How does a nanobody grip a surface where greasy side chains lie among charged ones, and where some of the available hydrogen bonds belong to the backbone? That was the problem posed by this site on an AsnC family transcriptional regulator from Paracoccus. Every structure here was modelled, and every effect on binding was judged from a computer's assessment of the predicted interface, with nothing measured.

The target sequence: MPDATDRRILRQLLADPGIANAELAERAGVTPASLWRRLERMRETGTIRATESRIDWRRLGYEVEVSLRFTLDKTDPRAFDDFIAAARRVPEVTEIQTFLGSVDLRLSVIARDMAHWQQIYRESILTLPHVTDSDALMLVSTIKDVQELPL

The starting nanobody: QVQLVESGGGLVQAGGSLRLSCAASGRTEDIRVMGWFRQAPGKERESVAAIVWFDGFTHYADSVKGRFTISRDNSKNTVYLQMNSLKPEDTAVYYCAAAVLRVSPEGGLDIYWGQGTQVTVSS

A model of the two together, with the target as the first chain:
Amino acid sequence: MPDATDRRILRQLLADPGIANAELAERAGVTPASLWRRLERMRETGTIRATESRIDWRRLGYEVEVSLRFTLDKTDPRAFDDFIAAARRVPEVTEIQTFLGSVDLRLSVIARDMAHWQQIYRESILTLPHVTDSDALMLVSTIKDVQELPL
Amino acid sequence: QVQLVESGGGLVQAGGSLRLSCAASGRTEDIRVMGWFRQAPGKERESVAAIVWFDGFTHYADSVKGRFTISRDNSKNTVYLQMNSLKPEDTAVYYCAAAVLRVSPEGGLDIYWGQGTQVTVSS
């Protein structure tokens, strides 16, 4: 049963699902060991999903991450399945999201550098099937100004 | 949908070596990263080493650099951890993990874990 400390942890996770454990422990006012035990209990009881993960791709040597949004030609009933199958075959694709809105799918793509990204884009992204529109957003890893707003 | 089977743990004297193995089965084509974590009593689970499955890039925790080597055998869908120059502080349960591509509204990767194998380094 979640106590007050567990609820603080959950609030921080809901607000920032990518938060590092060290920062999560600090914000929740617990030791790292206590945080791990509480998270494991919550996973065991189903309070949080046990399969969720965050990977710091930059630490693995991937300096570029691109978010790509796609709209497909939905007059072909195979459009989603064909696109997803093709996207799964791209080794550098690390997320595939599906939507019920104006955007149909979103991919995350990792690359070592800009040259590697350009190669992936040309060889693997431009060839994805059934695309009627796409938009690429470069994830800027050096985004921080010196000051962060408290909210 | 991915199963991980670990082996190779045991008791060893300080300065000795061990080799851990982890074989993956199931939907292995969706694996993006495999790695090793460890957890000593009373401590949080920590990353030890990771390998990017498709291109072989590796990462190591500072505490094991130069002593541990992660490698893979693509034909067997197996990852290895060669542990040399072992120290008493390396004593822990070692867990294999795999990050597997997921298609979902939430995004992200599914993480699968092995059952763990005990490594004990006596002084």

Residues are numbered sequentially along each chain, without an antibody numbering scheme. In the starting model, the nanobody's CDR3 lay along the target strand from Thr94 to Thr98, while CDR2 covered the target's Leu60 and Tyr62. From CDR1, Asp30 formed a salt bridge with the target's Arg88, and Arg32 hydrogen-bonded to the nearby target backbone. Each round altered the incumbent, the best design so far, and was compared with it. Mutations always refer to the nanobody.

Round 1 combined Leu101Phe and Asp110Tyr, and the result was expected to be a much weaker binder. In CDR3, Leu101 had rested against the target's Arg88, Thr94, Glu95 and Ile96, while Asp110 only grazed the target's Thr51. The mutant could not be placed reliably, so there were no new contacts to interpret, and this round alone could not divide the blame.

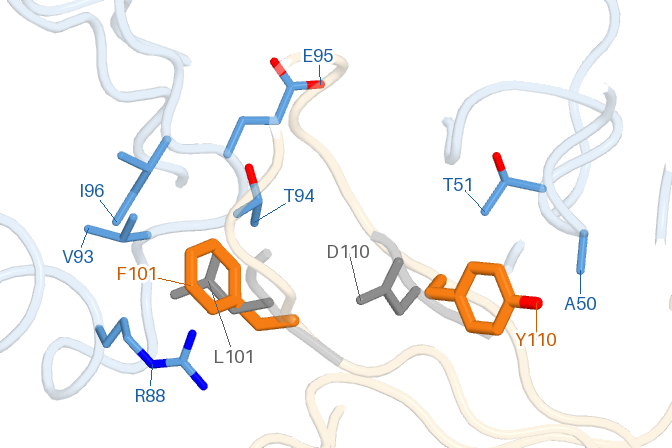
Leu101Phe and Asp110Tyr near the target's Thr51, Arg88 and Thr94 to Ile96, with old side chains in gray, new ones in orange and target residues in blue. Each close-up shows one of several predicted models, with close polar atoms joined by dashes; a bond that most other predictions lack is treated as absent in the text.

Round 2 tried Phe57Arg in CDR2, which came out ahead in the prediction. The phenylalanine had leaned on the target's Arg112. The arginine kept that contact and also reached the target's Tyr62. Two positive charges now sat close together, but arginine's flat guanidinium group can stack against aromatic rings and even other arginines, so the added packing may have outweighed the repulsion. This design became the incumbent.

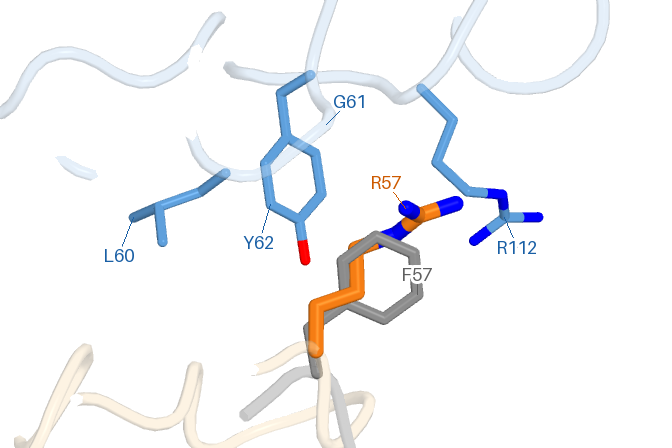
Phe57Arg with the target's Leu60, Gly61, Tyr62 and Arg112.

Val52Tyr, in round 3, was predicted to be deleterious. Val52 had sat against the target's Leu60 and Tyr62. The tyrosine gave up Leu60, reached the target's Trp57 and Ile110, and hydrogen-bonded to the backbone of its Pro91. However, the neighboring nanobody residue Phe54 lost its hold on the target's Tyr62 and Glu92. The larger ring apparently made its contacts at a neighbor's expense, and valine stayed.

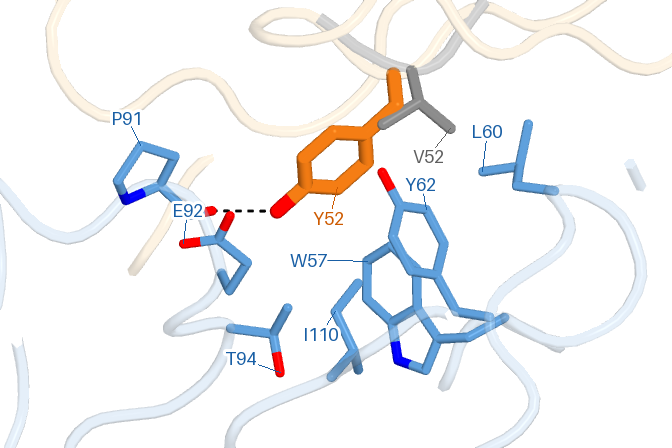
Val52Tyr among the target's Trp57, Leu60, Tyr62, Pro91 and Ile110.

In round 4, Gly107Gln was predicted to be neutral. This CDR3 glycine had only skimmed the target's Glu95, Ile96 and Gln97. Glutamine came near more of the polar surface, including the target's Glu52, Arg54 and Arg106, without settling firmly on any of it. There seemed to be room for a side chain, but this one was not kept.

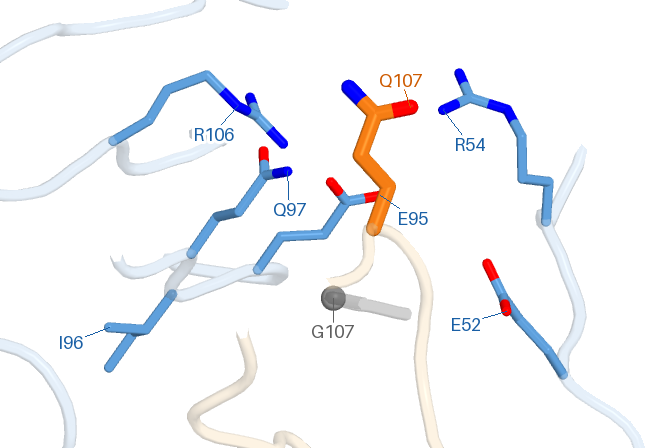
Gly107Gln near the target's Glu52, Arg54, Glu95, Gln97 and Arg106.

Round 5 introduced Leu101Tyr, and the calculation strongly disfavored it. In the incumbent, the leucine nestled between the target's Arg88 and the stretch from Val93 to Ile96. With tyrosine, no trustworthy arrangement of the complex emerged. A rigid ring may fit poorly in a space that suits a branched aliphatic side chain.

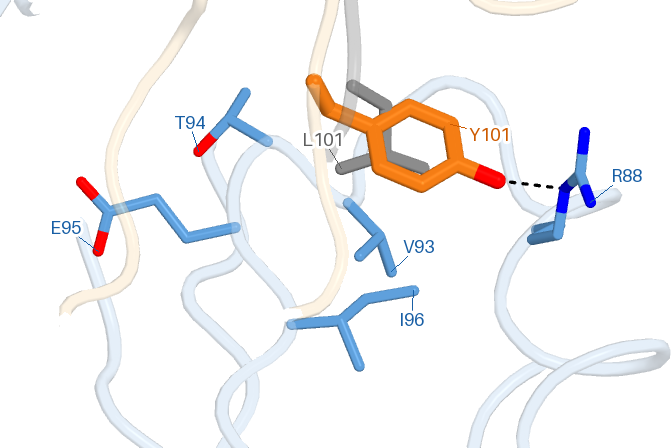
Leu101Tyr with the target's Arg88 and Val93 to Ile96.

Round 6 brought Val33Ile in CDR1, which finished about level with the incumbent in the prediction. Valine had touched the target's Ile55, Trp57 and Leu151, and isoleucine retained Ile55 and Trp57 without finding a new partner. This hydrophobic patch seemed to tolerate the extra carbon without rewarding it, so the incumbent stood.

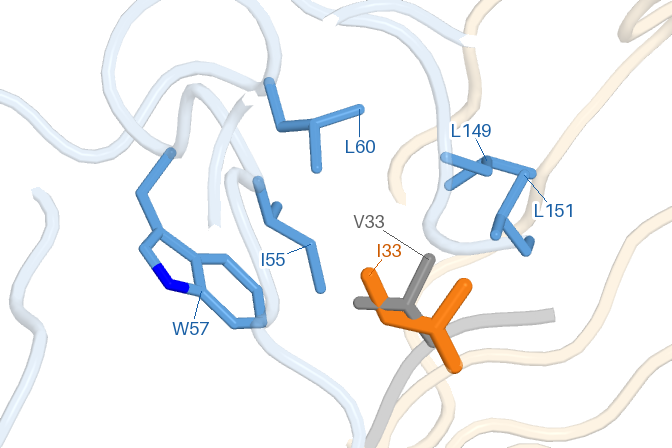
Val33Ile beside the target's Ile55, Trp57, Leu60 and Leu151.

Leu101Phe on its own, in round 7, gave a design expected to be a far weaker binder. The ring kept most of leucine's partners but lost the target's Val93. Elsewhere, although a new backbone hydrogen bond formed to the target's Gln97, the nanobody's Arg32 and Ser104 lost their bonds to the backbone of the target's Val90 and Thr98, respectively. The added bulk plausibly disturbed the seating of both loops. This mutation could have been enough to explain round 1.

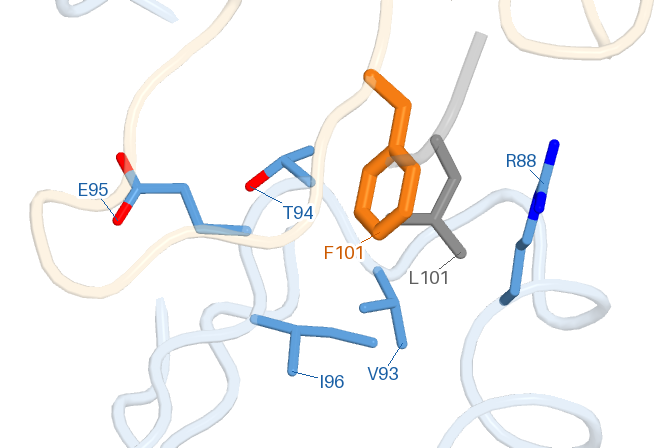
Leu101Phe against the target's Arg88 and Val93 to Ile96.

Round 8 paired Val103Tyr with Gly107His, both in CDR3, and came out far behind in the prediction. Tyr103 preserved valine's contacts with the target's Ile84 and Ile96 and added a hydrogen bond to its Arg88. His107 hydrogen-bonded to the target's Glu95 and Arg106, where glycine had made little contact. Yet the nanobody's Ser104 again lost its backbone bond to the target's Thr98. New side-chain bonds may have been poor compensation for looser strand pairing, though neither mutation could be singled out.

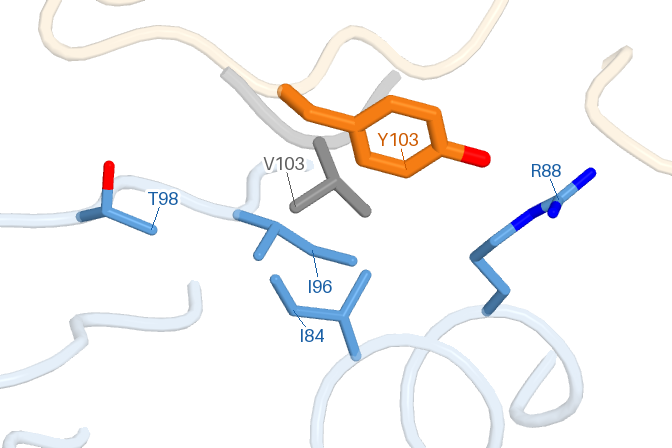
Val103Tyr with the target's Ile84, Arg88, Ile96 and Thr98.

The calculation favored round 9's mutation, Val33Leu. Leucine kept valine's contact with the target's Ile55 and exchanged Trp57 and Leu151 for Leu60, while the nanobody's framework Trp113 gained a contact with the target's Leu149. Since isoleucine had made no difference, shape probably mattered more than size: leucine branches farther from the backbone and could reach another part of the patch. Leu33 joined Arg57 in the new incumbent.

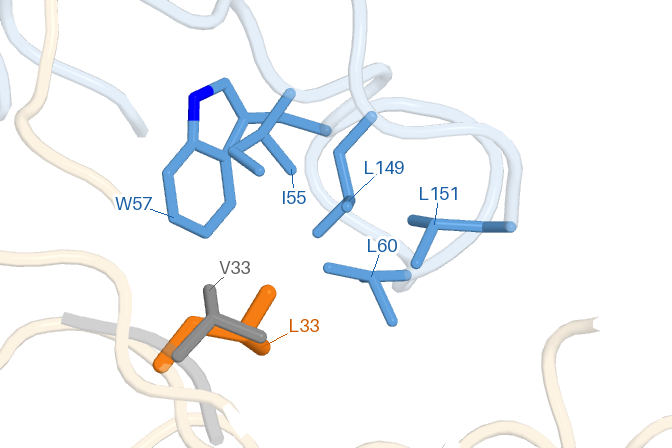
Val33Leu among the target's Ile55, Trp57, Leu60 and Leu151.

In round 10, Asp55Trp and Pro105Val together were predicted to be strongly deleterious. Asp55 in CDR2 had hydrogen-bonded to the target's Tyr62, whereas tryptophan merely lay against it. The nanobody's Phe54 also came away from the target's Tyr62, Glu92 and Ile110. In CDR3, Val105 retained proline's backbone bond to the target's Gln97. The visible damage thus centered on CDR2, which suggested, without proving, that the tryptophan was responsible.

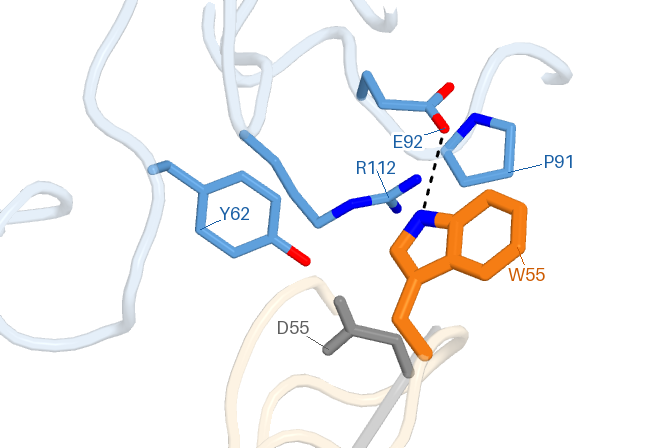
Asp55Trp beside the target's Tyr62, Pro91, Glu92 and Arg112.

Round 11 tested Ser104Trp, which the calculation disfavored by a wide margin. Serine had paired its backbone with that of the target's Ile96 and Thr98. Tryptophan ended up at a different spot, touching the target's Leu13 and hydrogen-bonding to the backbone of its Pro17, and the nanobody's Val103 left the target's Ile84 and Ile96. Even a residue that binds through its backbone may need a small side chain to get close enough.

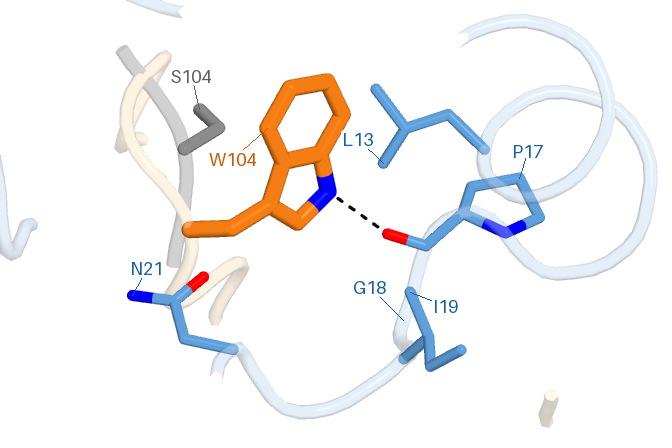
Ser104Trp near the target's Leu13 and Pro17, with the old binder laid onto the new pose.

Asp55Val and Leu109Ile, in round 12, produced a design expected to be a weaker binder. In CDR3, Ile109 behaved like leucine, keeping a backbone bond to the target's Ser53 and a contact with its Ile55. Val55, however, could not reproduce aspartate's hydrogen bond and only brushed the target's Tyr62, while the nanobody's Phe54 lost the target's Tyr62 and Ile110. The echo of round 10 hinted that Asp55 helped hold CDR2 in place.

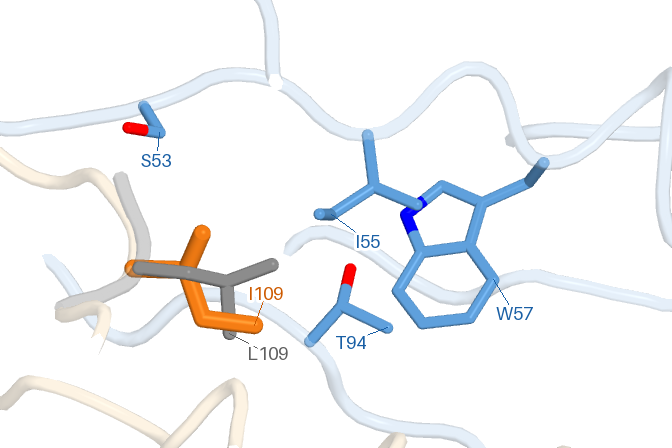
Leu109Ile with the target's Ser53, Ile55, Trp57 and Thr94.

Round 13 combined Asp55Asn with Leu109Pro and fell far behind in the prediction. Asparagine preserved the hydrogen bond to the target's Tyr62. Proline lost both of leucine's interactions, with the target's Ser53 and Ile55, and the nanobody shifted on the target, rearranging its CDR2 contacts. Proline has no backbone NH to donate and restricts the loop's shape, making it the likelier cause, although it was not tested alone.

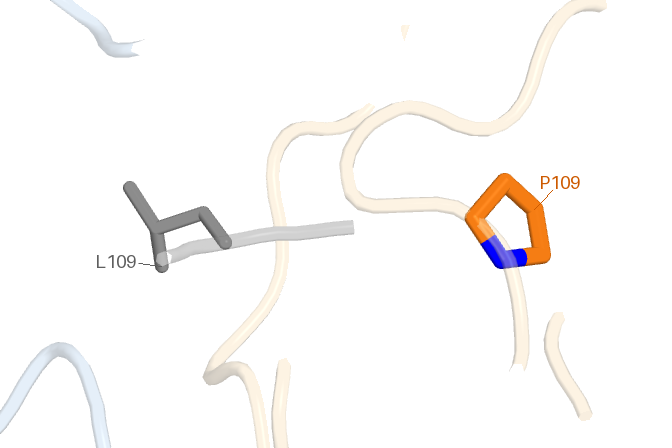
Leu109Pro, with the old binder laid onto the new pose and no target residue close enough to be drawn.

Asp110Lys, the charge reversal of round 14, was predicted to be neutral. Aspartate had been only loosely near the target's Ala50 and Thr51, and lysine found no lasting partner. The nanobody's Leu109 lost its backbone bond to the target's Ser53, at no evident cost. Charge at this peripheral position seemed to matter little, and the incumbent was retained.

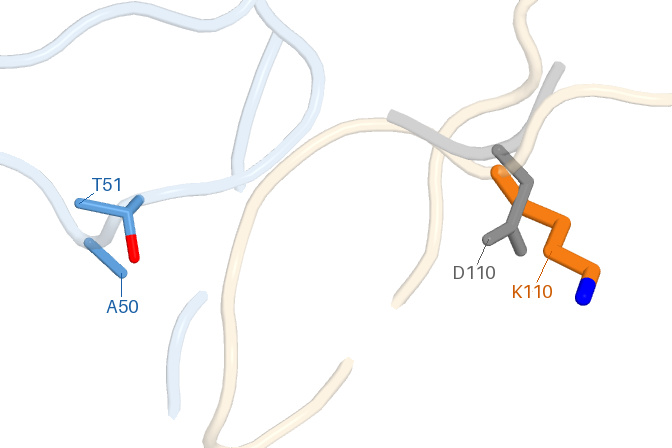
Asp110Lys near the target's Ala50 and Thr51.

Round 15 revisited Leu101Tyr, now with Leu33 present, and the mutation was again predicted to be severely deleterious. This time the tyrosine could be placed. It hydrogen-bonded to the target's Arg88 and still touched Ile96, but gave up leucine's contacts with Val93, Thr94 and Glu95. As with phenylalanine, the ring appeared unable to sit against the strand as leucine did.

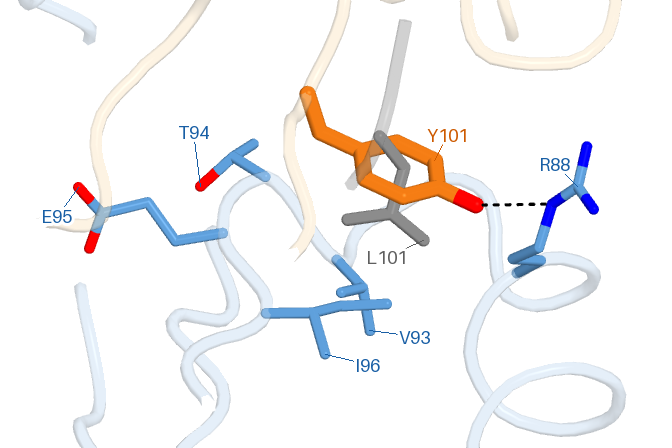
Leu101Tyr beside the target's Arg88 and Val93 to Ile96.

Round 16 made Pro105Ser and Gly107Ser, and the resulting design was expected to be a stronger binder. Ser105 kept the backbone bond to the target's Gln97. Ser107 lightly approached the target's Ser53, Arg54, Glu95, Gln97 and Arg106, where glycine had been near only Gln97, and the nanobody's framework Arg45 gained a salt bridge with the target's Glu52. Small polar residues may have suited this polar surface, but the contacts did not reveal which serine helped. Both were carried forward.

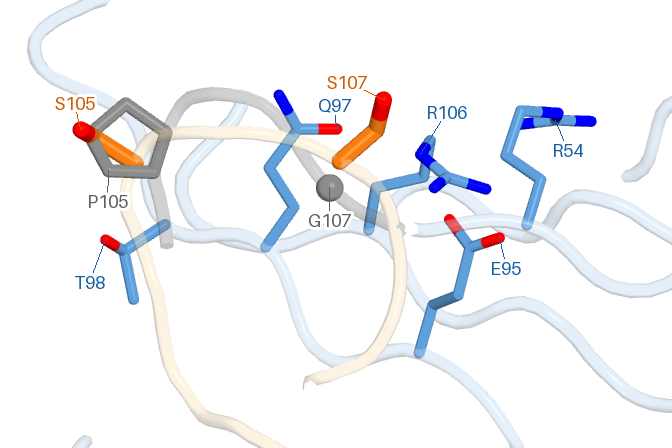
Pro105Ser and Gly107Ser near the target's Arg54, Glu95, Gln97, Thr98 and Arg106.

That design was the best overall. Carrying Val33Leu, Phe57Arg, Pro105Ser and Gly107Ser, it came out far ahead of the starting nanobody in the prediction, with a confidently modelled interface.

Its sequence: QVQLVESGGGLVQAGGSLRLSCAASGRTEDIRLMGWFRQAPGKERESVAAIVWFDGRTHYADSVKGRFTISRDNSKNTVYLQMNSLKPEDTAVYYCAAAVLRVSSESGLDIYWGQGTQVTVSS

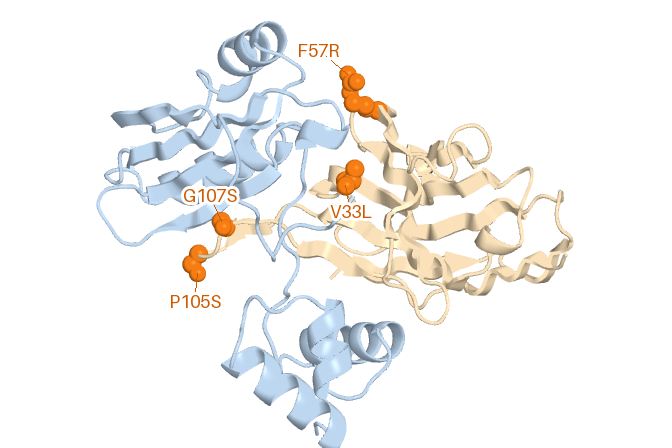
The final complex, with the target in pale blue, the nanobody in pale orange and the side chains that differ from the start as orange spheres.

For this target, the predictions favored a CDR3 lying close along the strand from Thr94 to Thr98. On the nanobody, that meant leucine at 101, valine at 103, a small residue at 104 to preserve backbone pairing, and serines at 105 and 107, taken as a pair. In CDR1 they favored leucine at 33 against the target's Ile55, Trp57 and Leu60, alongside the untested Asp30 and Arg32, which held the region around the target's Arg88. Around the target's Tyr62, the preferred CDR2 had a compact Val52, an undisturbed Phe54, a hydrogen-bonding Asp55 and an arginine at 57.

The clearest things to avoid were aromatic rings at nanobody positions 52, 101 and 104. Hydrophobic residues at 55, tyrosine at 103 and proline at 109 were also suspect, though each was seen only with a second mutation. Overall, the calculation preferred side chains that fitted without dislodging their neighbors, and a new hydrogen bond did not rescue a bulky residue when the surrounding contacts gave way.